Q: The target is a bacterial anti-sigma F factor antagonist: MLHYEIQGDSLIIYIKDELDHHAVTYLRETSDRLIEAGNVKNIVFDFKDVSFMDSSGIGLIMGRYKKVMFIGGKAAVTNVGNAVDRIFKISGLYKIIEKYDTIQEALYENRI

The starting design is a 63-residue minibinder: SIKELIEEAEEVVNGGSSSEIIHRVFDKVLRFLLKKEDNDDDDDEEDLIKLHQFLFQILLQLP

Modelled complex:
Amino acid sequence: MLHYEIQGDSLIIYIKDELDHHAVTYLRETSDRLIEAGNVKNIVFDFKDVSFMDSSGIGLIMGRYKKVMFIGGKAAVTNVGNAVDRIFKISGLYKIIEKYDTIQEALYENRI
Amino acid sequence: SIKELIEEAEEVVNGGSSSEIIHRVFDKVLRFLLKKEDNDDDDDEEDLIKLHQFLFQILLQLP
């Protein structure tokens, strides 16, 4: 079950190892609604419980990056383990999204 | 083989492919690169990494 919370104007999304099409669709639609309603400007992804990622997950991250960038916000990834870190390096994700060790670091850097 | 994968990626990069084909080829290349132990100085591997990152840029521009 995918889980999220809001802190200030930041949406925190807790990613799980298995991210099927249903979960991707749900997260996209939910974050779209929150951003469009003006509730959320920034997005932080937490990968603490994730050991693998495919293009569906990468696509979700990229799509959310594009959505918040359009309104002047930022996207970040946190708690990235070694396996997922390698996936993000090889895919080129770090060229557009910053990695932080913790959610609180990401919230501080993204919110200034 | 790596050369066949390079040709497949080049075909997608050169245009005309659907979003689904681009995603499929991106995943295929990613899985291949993840299976290799840390890169060495293989020219083919370097070419494939560059193509993969170009595929990433294409995916970034899709709606």

How does it sit?

A: Everything here, structures and binding outcomes alike, is predicted from modeled complexes, not measured. The binder's second and third helices cover a largely hydrophobic target patch that includes Ile58, Met62, Ile87, Ile90 and Leu93. Around it, the binder hydrogen-bonds to the target's Ser55, Lys66 and Arg86.

Q: Binder Gln61, in the third helix, only grazes target Lys66. How does Q61E look for binding?

A: Unremarkable, with predicted binding unchanged. The glutamate finds no lasting partner, and the baseline stands.

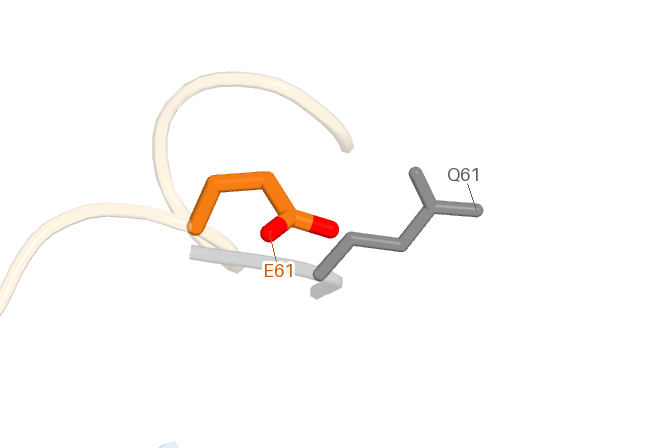
Q61E, with no target residue near enough to draw; close-ups show old side chains gray, new ones orange and target residues blue. Here and below, any dashes link polar atoms that lie close in one sampled model; the discussion ignores those that don't recur across predictions.

Q: Binder Asp27, in the second helix, hydrogen-bonds to target Ser55, and Leu59, in the third, rests against target Met62. Would D27K/L59K hurt binding?

A: Yes, it's predicted to hurt, and no reliable pose emerges. Losing a hydrogen-bond acceptor or putting charge in a greasy patch could each explain it.

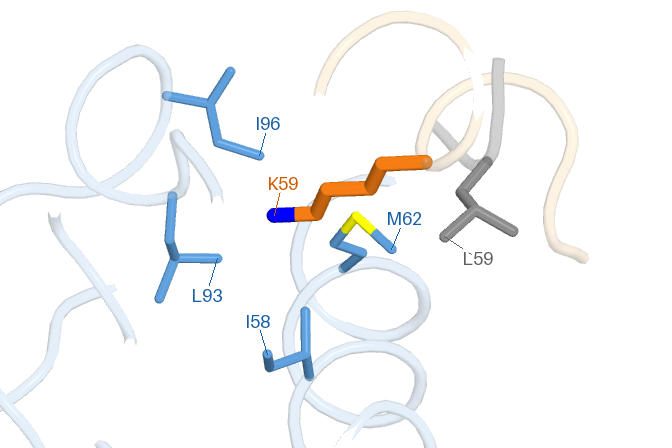
L59K laid onto the earlier pose, with target Ile58, Met62, Leu93 and Ile96.

Q: Binder Leu30 touches target Ile87, and Leu59 touches target Met62. Say we make L30F/L59M. Gain, loss or no real change?

A: A large predicted gain, making this the baseline. The pose shifts: Phe30 spans target Ile87 and Ile90, while Met59 reaches target Ile58, Met62, Ser91 and Leu93. Binder His23 adds a hydrogen bond to target Ser55. The broad ring and flexible methionine probably fill the patch better, though neither can take sole credit.

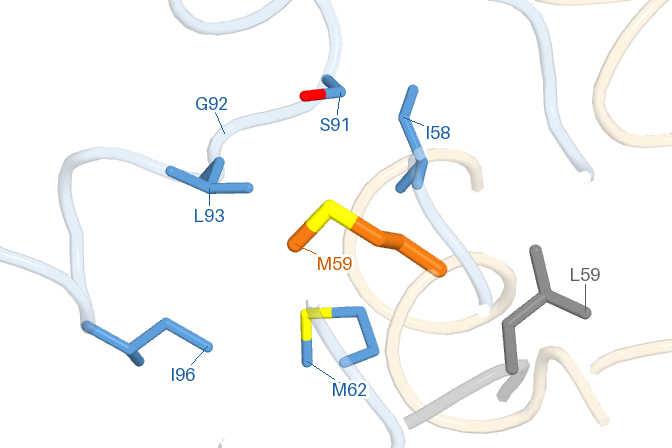
L59M, with target Ile58, Met62, Ser91 and Leu93.

Q: The binder's last residue, Pro63, brushes target Gly59. Would P63D make it a poorer binder?

A: No, a better one in the prediction, and the swap is kept. Asp63 lies loosely near target Arg28 and Lys66, and binder Leu62 gains a backbone hydrogen bond to that lysine. Negative charge may suit this basic rim.

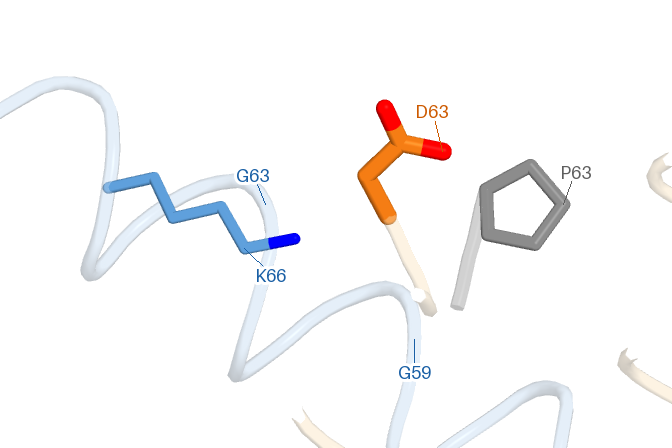
P63D, with target Gly59, Gly63 and Lys66.

Q: Binder Phe26 contacts target Ser55, Ile58 and Ser91, Phe30 covers target Ile87 and Ile90, and Glu46 has no steady partner. Is F26W/F30L/E46D expected to increase affinity?

A: No, a large decrease is expected. The pose moves, Trp26 misses target Ser91, Leu30 keeps only target Ile87, and Asp46 stays unengaged. Binder Glu37 also loses its salt bridge to target Arg86. Shrinking residue 30 is a plausible cause, but it isn't isolated.

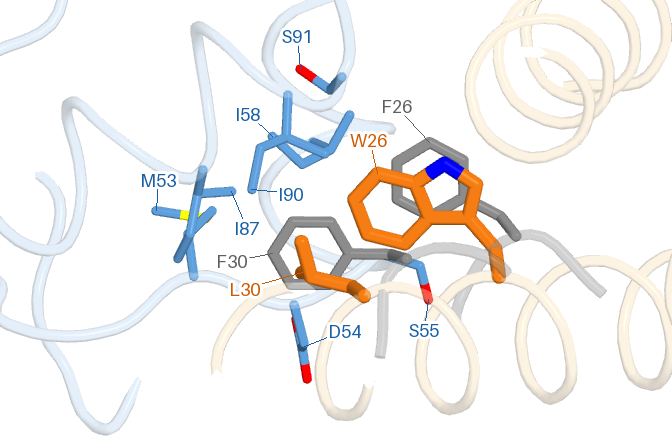
F26W and F30L, with target Ser55, Ile58, Ile87, Ile90 and Ser91.

Q: Binder Phe26 and Asp27 both meet target Ser55, the aspartate sitting near the like charge of target Asp54. Is F26W/D27N a predicted improvement on the baseline?

A: No, a long step backward. With no trustworthy pose, contacts can't show which swap is responsible.

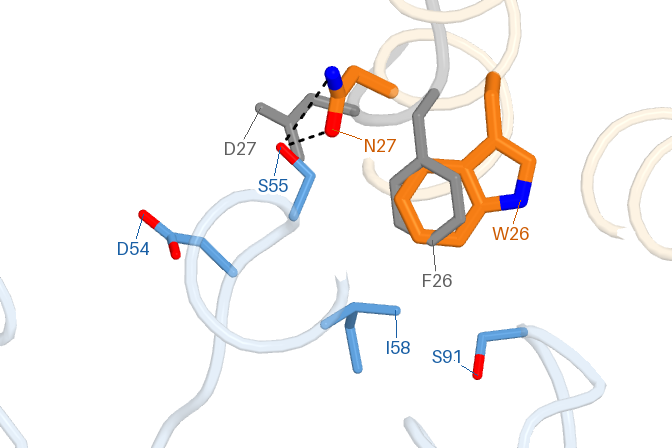
F26W and D27N, with target Asp54, Ser55, Ile58 and Ser91.

Q: Binder Phe30 and Met59 sit on the hydrophobic patch, with Asp63 at its rim. How does F30T/M59F/D63H look?

A: Poor; predicted binding deteriorates sharply. Thr30 touches only target Ile87, Phe59 trades target Ser91 and Leu93 for Ser55 and Gly59, and His63 leans on that glycine. Thinner coverage around target Ile90 and Leu93 may matter, as may the lost charge.

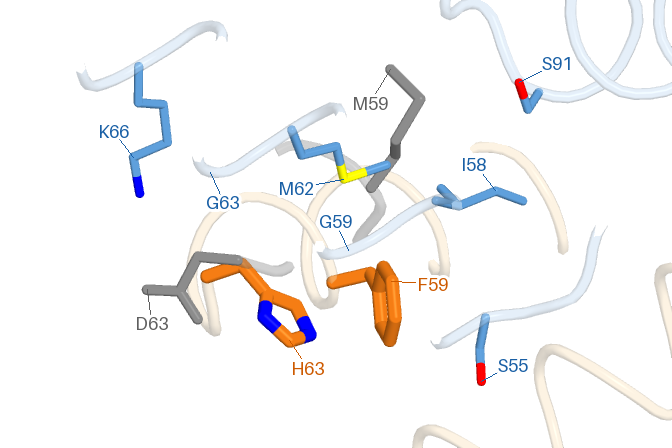
M59F and D63H, with target Ile58, Gly59, Met62 and Lys66.

Q: Binder Phe26 and Asp27 hold target Ser55, while Phe56 lies against target Gly92, Lys95 and Ile96. Would F26S/D27S/F56N hurt?

A: Yes, it's predicted to hurt badly, leaving the pose uncertain. Replacing two rings with small polar groups presumably sacrifices much buried surface.

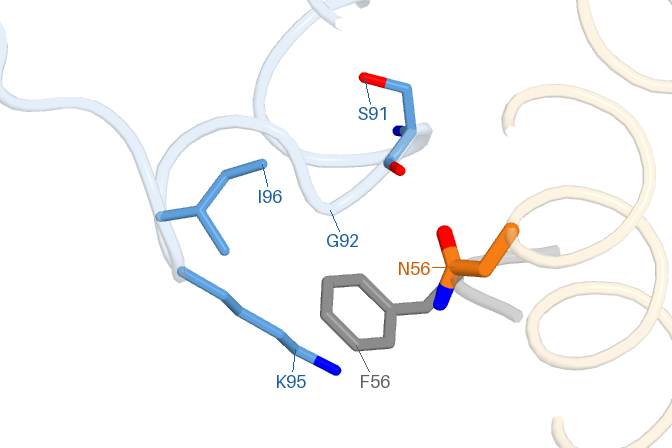
F56N, with target Ser91, Gly92, Lys95 and Ile96.

Q: In the binder's third helix, His52 skims target Ile90, and Leu55 nestles against target Ile90 and Ser91. With H52I/L55W, gain, loss or no real change?

A: A heavy predicted loss, without a dependable pose. Tryptophan may be too bulky for the leucine's place, though His52 changes too.

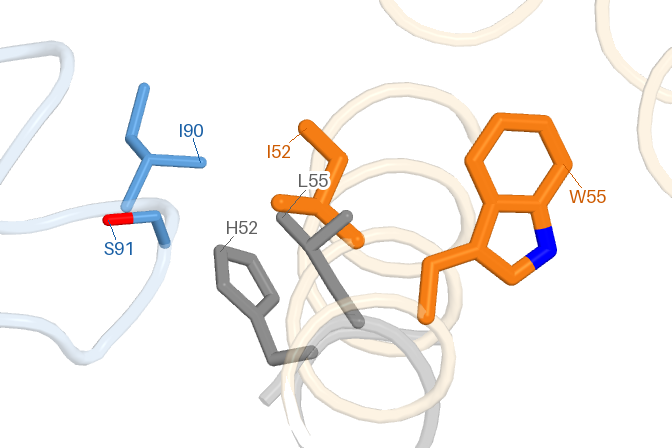
H52I and L55W, with target Ile90 and Ser91.

Q: Take those two binder residues by target Ile90, plus Asp63 near target Lys66. Would H52D/L55Y/D63N give a poorer binder?

A: Yes, a far poorer one by prediction, again with no clear placement. A ring at 55 is a shared suspect, but both variants also remove His52.

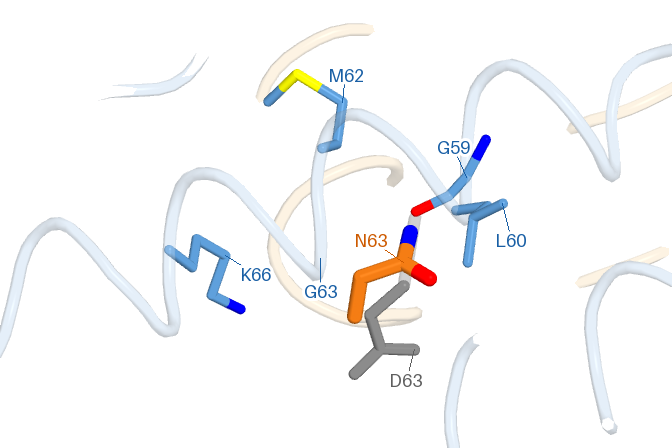
D63N, with target Gly59, Met62, Gly63 and Lys66.

Q: Binder Phe26 and Met59 both touch target Ile58 and Ser91, and the methionine also reaches target Met62 and Leu93. Is F26S/M59I expected to raise affinity?

A: No, a steep drop is expected. Ser26 hydrogen-bonds to target Ser55 but gives up the ring's packing, and Ile59 falls short of target Leu93. One new hydrogen bond apparently can't repay the lost hydrophobic contact.

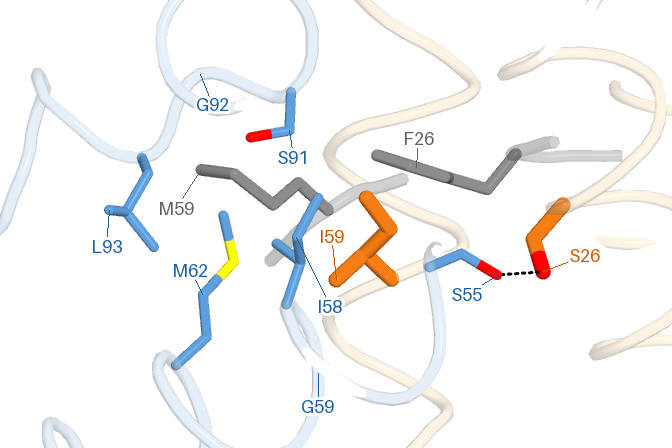
F26S and M59I, with target Ser55, Ile58, Met62 and Leu93.

Q: Binder Asp38 forms a salt bridge with target Arg86, and Leu62, in the tail, touches target Ser55, Ile58 and Gly59. Does D38S/L62M improve on the baseline?

A: No, they're predicted to be roughly equal, so the baseline stays. Ser38 drops the bridge, the binder's new methionine trades target Ser55 for target Met62, and binder Asp63 pairs with target Lys66. These changes may cancel, or each may matter little.

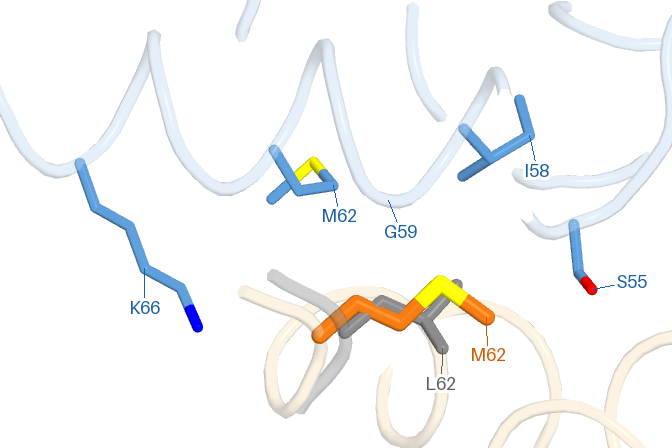
L62M, with target Ser55, Ile58, Gly59, Met62 and Lys66.

Q: Binder Asp27 bonds to target Ser55, Leu60's backbone bonds to target Lys66, and Gln61 grazes that lysine. How does D27E/L60D/Q61S look?

A: Poor; predicted binding deteriorates. Yet Glu27 keeps the hydrogen bonds, and Asp60 and Asp63 form salt bridges with target Lys66 and Arg28. Ser61 is unengaged, and binder Leu62 loses its backbone bond. The contacts don't readily explain the decline.

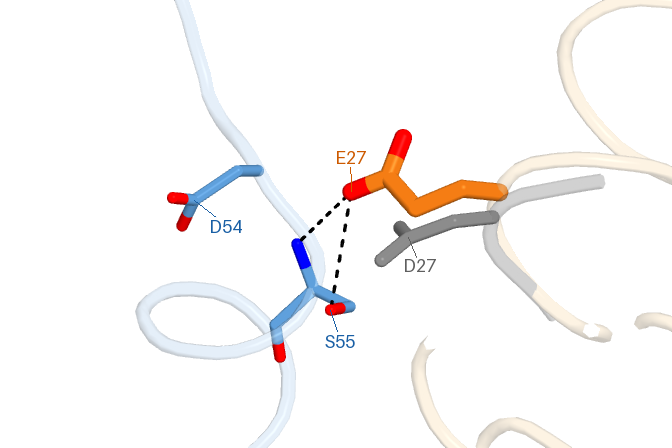
D27E, with target Asp54 and Ser55.

Q: Binder Glu20 and Lys35 have no steady target partners, while Phe26 meets target Ser55, Ile58 and Ser91. Would E20A/F26W/K35D hurt?

A: No, it's predicted to help, and all three carry forward. Trp26 keeps the same partners, while Ala20 and Asp35 make no lasting contact. The larger ring might bury more surface, or Asp35 might favor the nearby basic rim. Since both earlier Trp26 variants fared badly, the ring alone can't be credited.

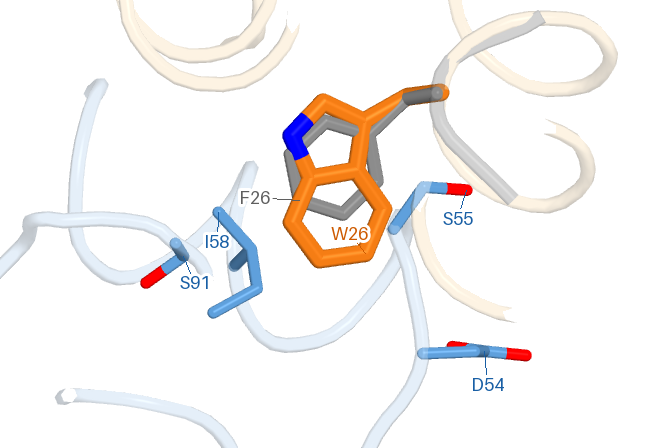
F26W, with target Asp54, Ser55, Ile58 and Ser91.

Q: Binder Asp27 still bonds to target Ser55's side chain and backbone, close to target Asp54. With D27N alone, gain, loss or no real change?

A: A large predicted loss. The pose shifts, Asn27 misses the backbone bond, and binder His23 lets go of target Ser55. Relieving the charge repulsion seems not to compensate for a loosened hold on that serine.

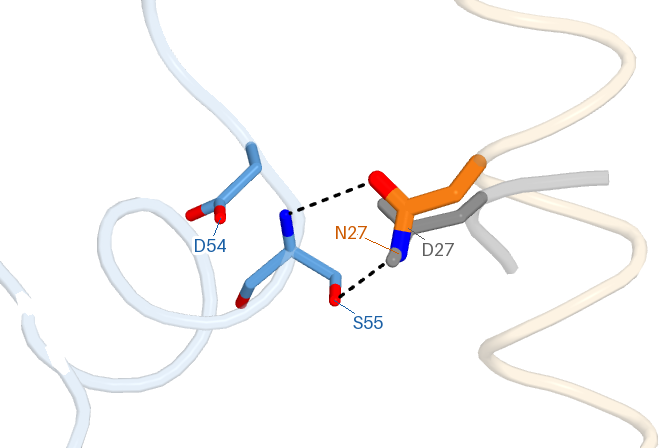
D27N, with target Asp54 and Ser55.

Q: Binder Asp27 holds that serine, and Leu55 touches target Ile90 and Ser91. Would D27N/L55I give a poorer binder?

A: No, it's predicted to be about as good, and the baseline stays. Here Asn27 keeps both hydrogen bonds, and Ile55 keeps the leucine's partners. Asparagine may be tolerable when both bonds survive, but the contacts don't reveal why they do here.

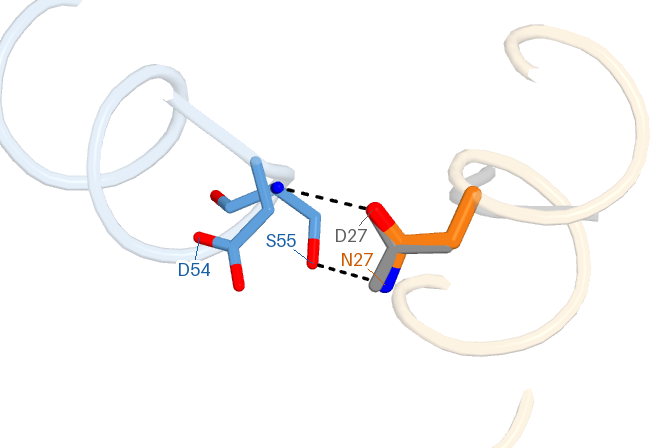
D27N, with target Asp54 and Ser55.

Q: Is L55I alone, at that binder contact with target Ile90 and Ser91, expected to increase affinity?

A: No change is expected, so the leucine stays. Isoleucine touches the same pair, suggesting that either medium-sized aliphatic side chain fits.

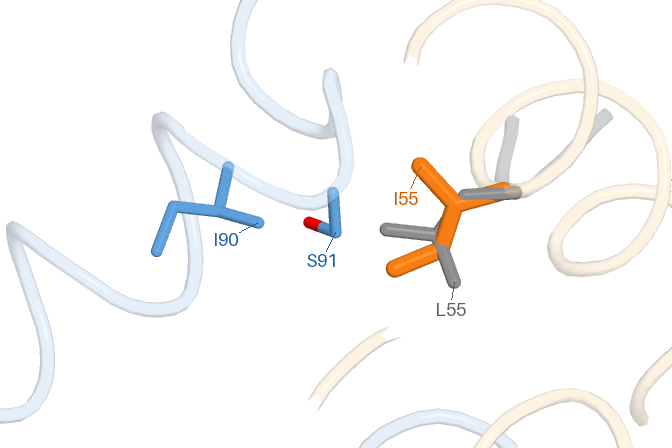
L55I, with target Ile90 and Ser91.

Q: Which design comes out best?

A: The one carrying E20A/F26W/L30F/K35D/L59M/P63D, with a confidently modeled interface and far better predicted binding than the start: SIKELIEEAEEVVNGGSSSAIIHRVWDKVFRFLLDKEDNDDDDDEEDLIKLHQFLFQIMLQLD

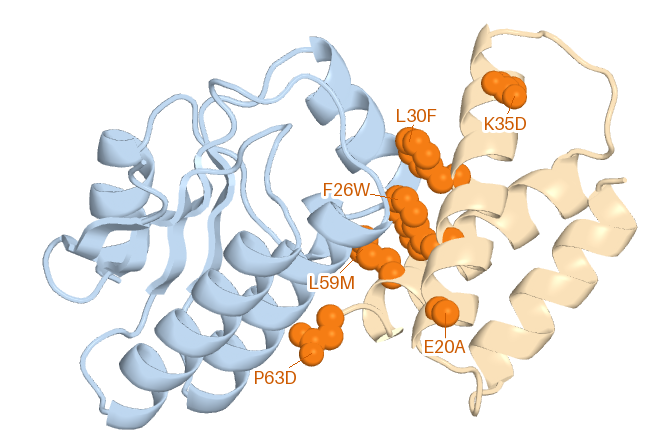
The final complex, with the target pale blue, the binder pale orange and side chains that differ from the start as orange spheres.

Q: What does this target want from a binder?

A: The predictions favor a hydrophobic center. That means a large ring at binder position 26 against target Ile58, phenylalanine at 30 across target Ile87 and Ile90, and methionine at 59 reaching target Met62 and Leu93. Leucine or isoleucine suits binder position 55, with Phe56 alongside covering target Ile96.

At the edges, they favor binder Asp27 and His23 hydrogen-bonding to target Ser55, and an acidic binder residue 63 near target Arg28 and Lys66. Binder Glu37 and Asp38 pair with target Arg86, though the Asp38 bridge may be dispensable.

They disfavor small or charged side chains in the center and bulky rings at 55, although that evidence comes from combined swaps. Replacing binder Asp27 is risky, and extra salt bridges alone don't ensure better predicted binding.